The target is a gammaproteobacterial protein annotated as tryptophan synthase beta chain like: MRLIDNMVLEELFVQARSADRKRTHLLLHASHQEKVQRLLIAMVEGSYVEAHFHELPHQWEMFIVLQGEVQVCLHDEAGKVRQEQHFGPAHEAMIVELAPGDIHSVTCISERALLLEVKEGPFDPSFAKAFIQ

The starting design is a 79-residue minibinder: GREKAPNSGLTIEEQAELNRILAAMAYLIKEYPDDRNMQETAVRDLEAFTARVPLSEFSPADRAEAIRLYNGLKELLAR

Computed backbone of the complex, before any changes:
């Protein structure tokens, strides 16, 4: 049994505040080679995941906003925002599911946010993210 | 090729696994130089791989790359 308590979470937020991208990860899987990737993402104010999509047809992704609030935008191929939604425990939805071709961006809009992400592995940086140009 | 990798003792499957491990290490050095948990996981992946497939079995190019990336991540983690 692995306990991920508030002390572990506070350390993640300390790390996120010092990170250039204002976020950090705690992997719940043992290896980047695992077929199911499960991870916590600690985001703080200033964290922005720019608009991207996943090229491979199996690269679905799902995350749950456990604390705080994030904004997710869906973009068209020209980069125009077509849909915008806020997610978190205080909103109608806290669970986000994205299809591989969904062009999306994620912004931390609270002082901090904690996400649980699940996606298909293994981690392959050749296909980690694709960007519209 | 799917048979075996040139200039190495690795099977095709082992070579594909090594390629992912080295690519992950390079990516994390570049894109996530301050994410300790992702970096530690990548170091463990190479260590576990070399326990099964020793460095002496790698192609000379892959061996040099593995050593370089391992040292790079260890340096980041020592901060």
């Amino acid at each position: 049994m692995r306990l991920i308590d508030n002390m572990v979470l506070e350390e993640l937020f300390v790390q996120a505040r010092s990170a250039d991208r204002k976020r950090t990860h705690l992997l719940l899987h043992a290896s980047h080679q695992e077929k199911v990737q499960r991870l916590l993402i600690a985001m703080v104010e200033g964290s922005y995941v720019e608009a991207h999509f996943h090229e491979l047809p199996h690269q679905w992704e799902m995350f749950i906003v456990l604390q705080g609030e994030v904004q997710v935008c869906l973009h068209d191929e020209a980069g125009k925002v077509r849909q915008e939604q806020h997610f978190g425990p205080a909103h109608e939805a806290m669970i986000v599911e994205l299809a591989p071709g969904d062009i999306h961006s994620v912004t931390c809009i609270s002082e901090r946010a904690l996400l649980l992400e699940v996606k298909e592995g293994p981690f392959d940086p050749s296909f980690a993210k694709a960007f519209i140009q | 090729g799917r048979e075996k990798a040139p200039n190495s003792g690795l099977t095709i499957e082992e070579q594909a696994e090594l390629n992912r491990i080295l690519a992950a290490m390079a990516y994390l050095i570049k894109e996530y130089p301050d994410d300790r948990n992702m970096q530690e996981t990548a170091v463990r992946d190479l260590e576990a791989f070399t326990a099964r497939v020793p460095l002496s079995e790698f192609s000379p190019a892959d061996r040099a790359e593995a050593i370089r990336l391992y040292n790079g991540l260890k340096e980041l983690l020592a901060r």

The site takes in the target's R23–L27 strand, the loops on either side (A19–R21 and A30–Q33), and a patch around F123 and P125. The binder meets it with its first two helices and the loop between them. Every structure and binding effect described here is a prediction, not a measurement.

The first variant combines N37→I, M38→I and A42→Q, and is predicted to diminish binding sharply. In the starting design, N37 hydrogen-bonds to the backbone of target L27, while M38 lies against target H25, L27 and H32; A42 only grazes H32. Isoleucine has no polar group and branches close to the backbone, so it may replace neither residue well. The variant has no reliable placement on the target, leaving the cause open.

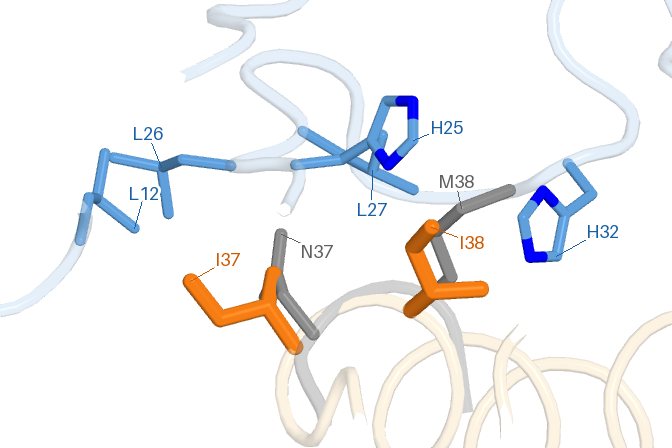
M38→I and N37→I overlaid on the earlier pose near target H25, L26, L27 and H32, with old side chains gray, new ones orange and target residues blue. The close-ups each come from a single predicted structure, whose polar contacts are dashed; only those that persist from model to model count as bonds in the text.

N37→S with V53→H is predicted to boost binding, and this becomes the working design. Serine keeps the hydrogen bond to the target's L27 backbone and the contact with L26, so a smaller polar group seems sufficient. Position 53 lies in a loop off the interface. Binder Y27 and L28 gain contacts while R20 and A23 lose some, and neither mutation can be credited alone.

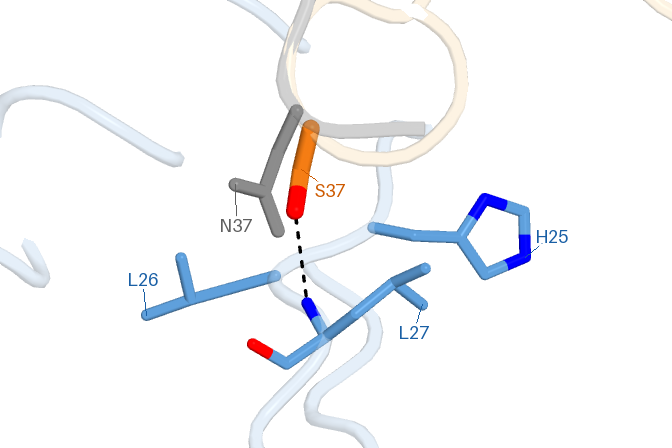
N37→S beside target H25, L26 and L27.

Next come I21→S and A24→W in helix 1, which strongly diminish predicted binding. Serine adds hydrogen bonds to target H32 and Q33, and tryptophan reaches H32 as well as F123, alanine's original partner. But binder L28 and M38 lose their hold on H32. The large ring may be crowding out its neighbors.

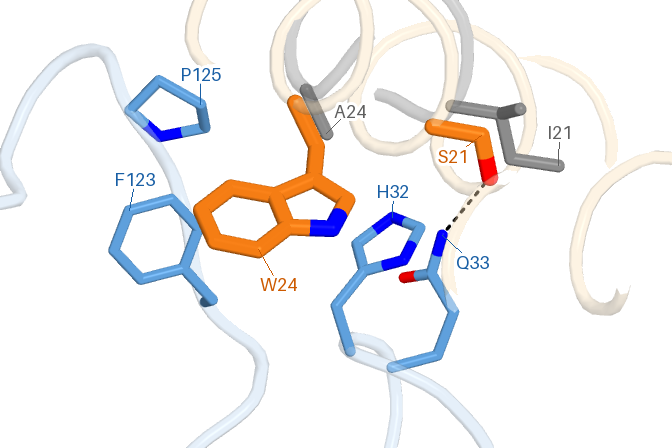
A24→W and I21→S with target H32, Q33, F123 and P125.

A42→E together with D45→S is expected to diminish binding greatly. Binder D45 hydrogen-bonds to target S31 and the backbone of H32. Serine is shorter and uncharged, and may not bridge that gap, while glutamate brings a charge close to H32. The model finds no dependable binding arrangement to distinguish these explanations.

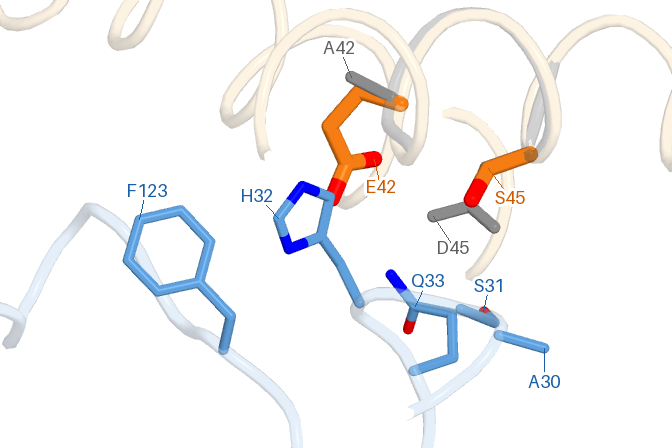
D45→S and A42→E overlaid on the earlier pose near target A30–Q33 and F123.

The trio L22→I, Q39→I and E65→A is predicted to boost binding and joins the working design. None of these positions touches the target consistently, before or after. Binder E17 now meets target Q33, and R20 rests against P122 and D124, although Y27, L28 and M38 shed contacts. A subtle change in how the helices sit is plausible, but the contacts do not establish it.

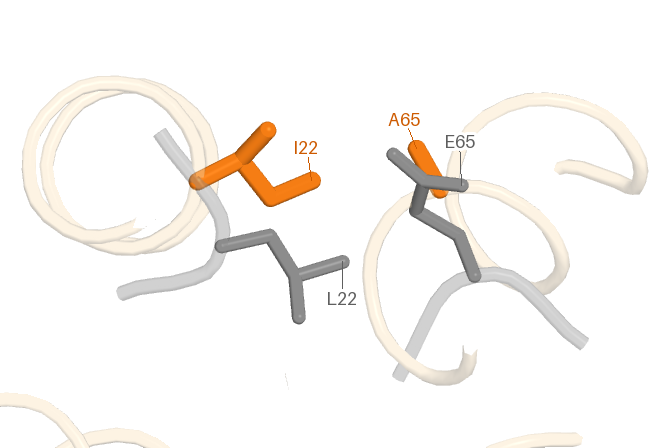
L22→I and E65→A, with no target residue close enough to draw.

With A61→E and A64→E, predicted binding stays about the same. Both sit in helix 3, off the interface, where the added charges have no steady target partner. The working design is kept.

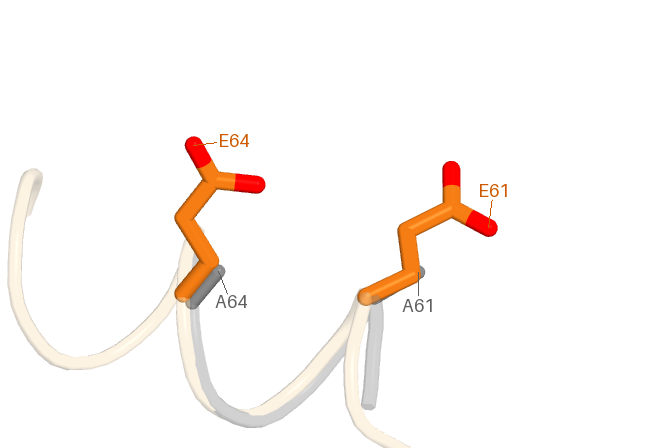
A61→E and A64→E, with no target residue in range.

Pairing A24→V with the reversal S37→N also leaves predicted binding essentially unchanged. Valine extends alanine's contact with target F123 to H32 and P125. Asparagine makes the same backbone hydrogen bond as serine and touches more of target L27. These extra contacts bring no net benefit, so A24 and S37 stay.

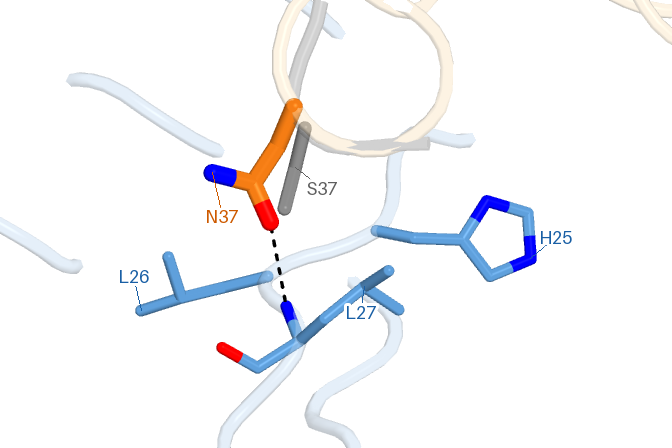
S37→N next to target H25, L26 and L27.

A variant carrying E31→A, D35→F and R44→K is predicted to diminish binding severely. Binder E31 normally forms a salt bridge with target R21, and D35 hydrogen-bonds to both the side chain and backbone of target H25. Neither replacement side chain can make those bonds. R44 merely brushes target A30, so the lost acids are the likelier cause, though the variant's position on the target is uncertain.

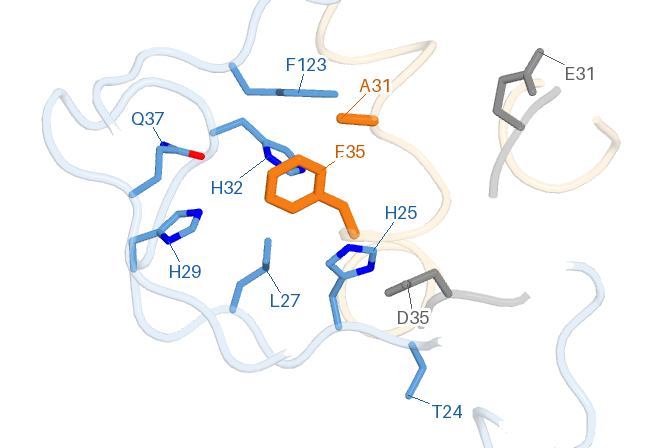
D35→F and E31→A overlaid on the earlier pose, with target residues including T24, H25, L27 and H32.

Combining E17→A, A24→M and D34→H diminishes predicted binding. Alanine gives up the contact with target Q33. Histidine loses aspartate's contact with target A19 and its hydrogen bond to the D20 backbone. Methionine reaches target H32, F123 and P125, but binder R20 leaves P122 and D124. Removing the like-charge pairing of D34 with target D20 apparently does not offset the losses.

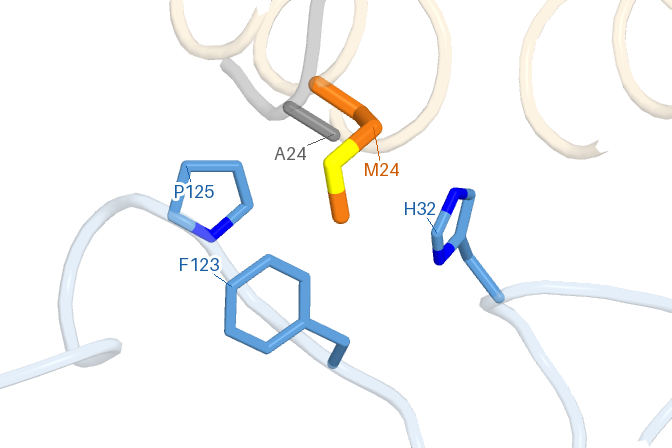
A24→M among target H32, F123 and P125.

Binding is predicted to diminish steeply with A23→G and Y27→V. Binder A23 touches target P125, and the Y27 ring lies against both F123 and P125. Both mutations remove nonpolar surface, and glycine tends to loosen a helix. That could undo this hydrophobic patch, although no trustworthy complex emerges to confirm it.

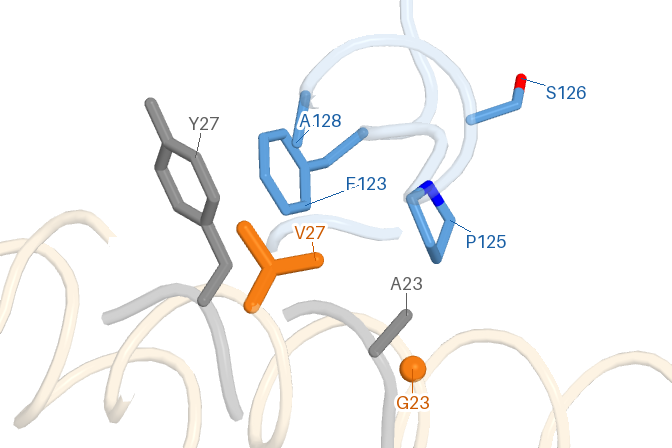
Y27→V and A23→G near target F123, P125, S126 and A128.

In the binder's loop, Y32→W and D34→E are predicted to diminish binding by a wide margin. The binder adopts a different pose. Tyrosine touched target R21 and H25 and hydrogen-bonded to R23; tryptophan lies against R23, T24, H25 and I41 without that bond. Glutamate loses the D20 backbone bond and ends up by target R21, near the like-charged E50. Even chemically similar replacements seem to upset this loop's fit.

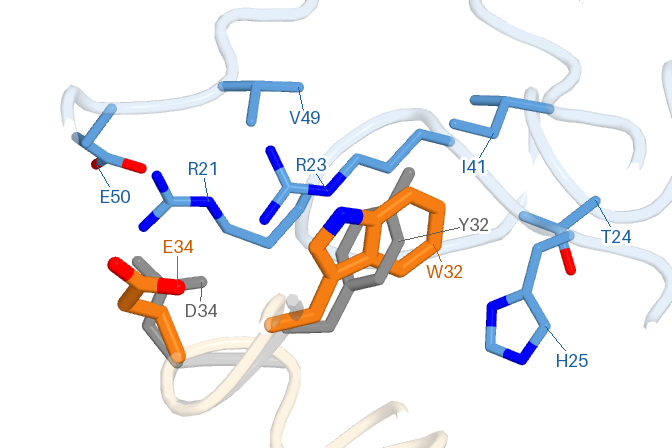
Y32→W and D34→E near target R21, R23, H25, I41 and E50, with the old binder overlaid on the new pose.

G1→S plus A64→E makes no appreciable difference to predicted binding and is not adopted. Neither position contacts the target steadily, and binder E31 simply settles against its existing partner, R21.

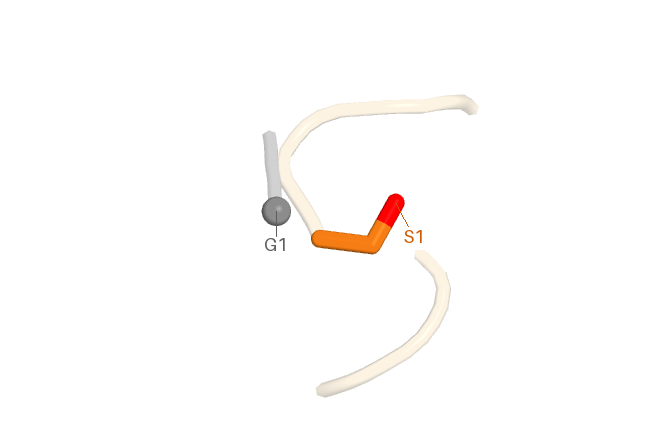
G1→S, with no target residue near enough to show.

Introducing Y27→M, D34→N and D35→E greatly diminishes predicted binding. Methionine still touches target F123 and P125, and glutamate keeps the H25 bonds while adding a bond to T24. Asparagine, however, loses contact with the target, binder Y32 lets go of R23 and H25, and R20 leaves P122. The loop may have shifted, or methionine may be a poor substitute for a flat ring.

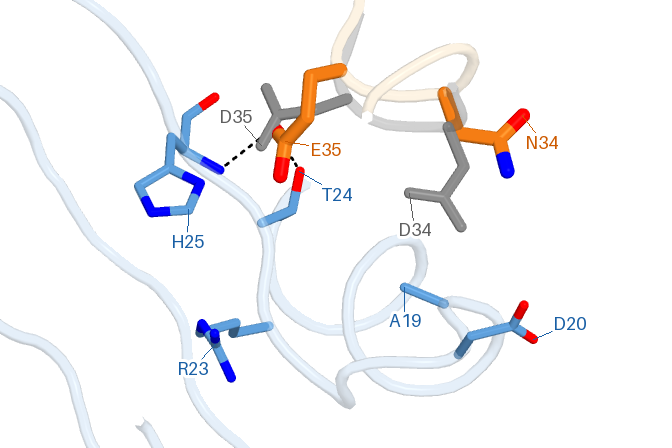
D35→E and D34→N by target A19, D20 and R23–H25.

For L28→V and D45→R, the prediction is heavily diminished binding. Binder L28 only skims target H32, whereas D45 accepts hydrogen bonds at S31 and H32. Arginine is long, positive and a donor, so it probably cannot fill that role. As with D45→S, no convincing docked structure results, though each variant carries a second mutation.

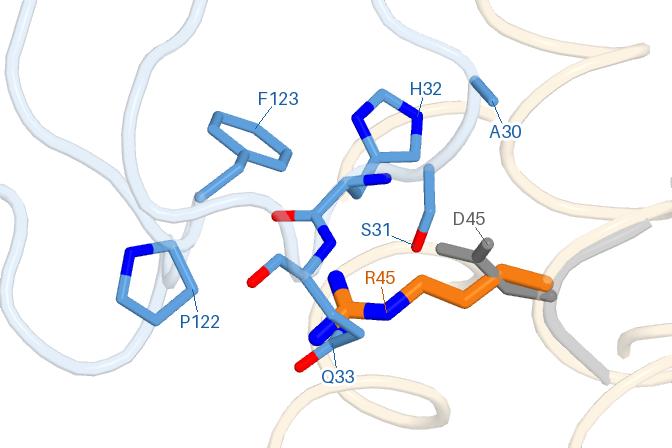
D45→R overlaid on the earlier pose near target A30–Q33, P122 and F123.

A16→E with A64→E leaves predicted binding about level. Neither the alanines nor the glutamates engage the target, and the working design stands.

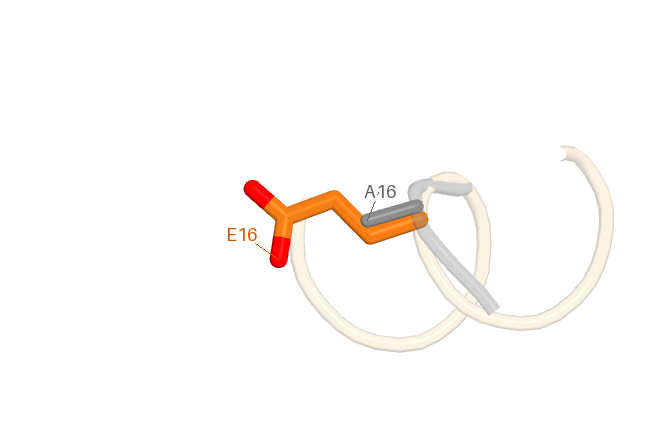
A16→E, with no target residue within drawing distance.

E13→D, R44→K and A64→E together have no clear effect on predicted binding and are not kept. Positions 13 and 64 remain off the interface, and lysine loses only arginine's faint contact with target A30. This supports attributing the earlier loss with R44→K to its companions, E31→A and D35→F.

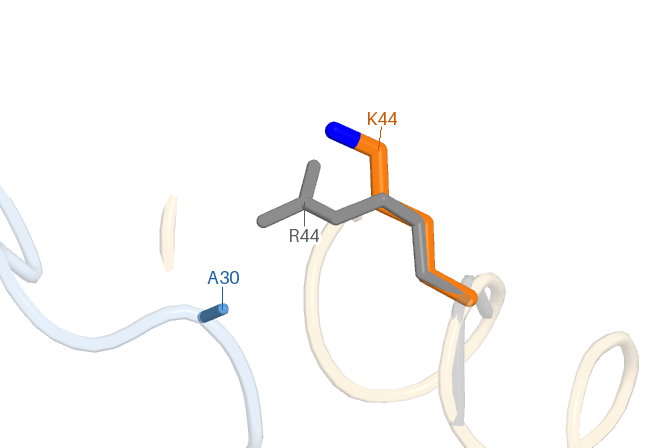
R44→K near target A30.

The best design overall carries L22→I, N37→S, Q39→I, V53→H and E65→A. It has a confidently modelled interface and is predicted to bind better than the start: GREKAPNSGLTIEEQAELNRIIAAMAYLIKEYPDDRSMIETAVRDLEAFTARHPLSEFSPADRAAAIRLYNGLKELLAR

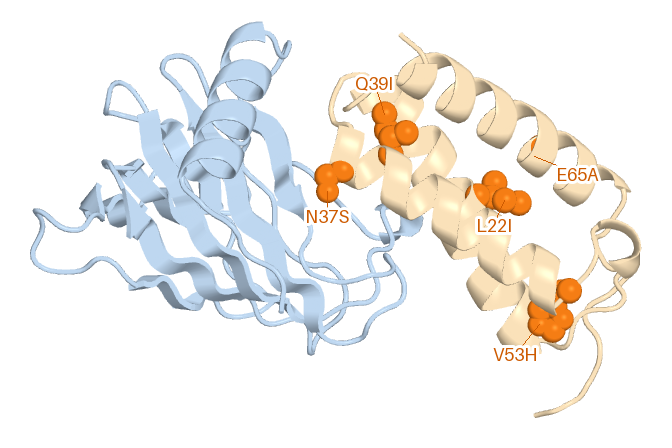
The final complex, with the target pale blue, the binder pale orange and side chains that differ from the start as orange spheres.

For this target, the predictions favor a nonpolar face over F123 and P125, with an aromatic ring at binder position 27 and small residues at 23 and 24. Binder E17 and R20 extend that face toward target Q33 and P122. Along the strand and its preceding loop, they favor E31 opposite target R21, Y32 by R23, and short acids at 34 and 35 for the target's D20 backbone and H25. Helix 2 does best with serine or asparagine at 37, M38 and T41 against target L27, and D45 bonded to S31 and H32.

The predictions argue against bulk at binder position 24, trimming the nonpolar face, and replacing the loop residues or D45, although these lessons come from mutations made in groups. Added glutamates away from the interface appear tolerated but bring no predicted gain.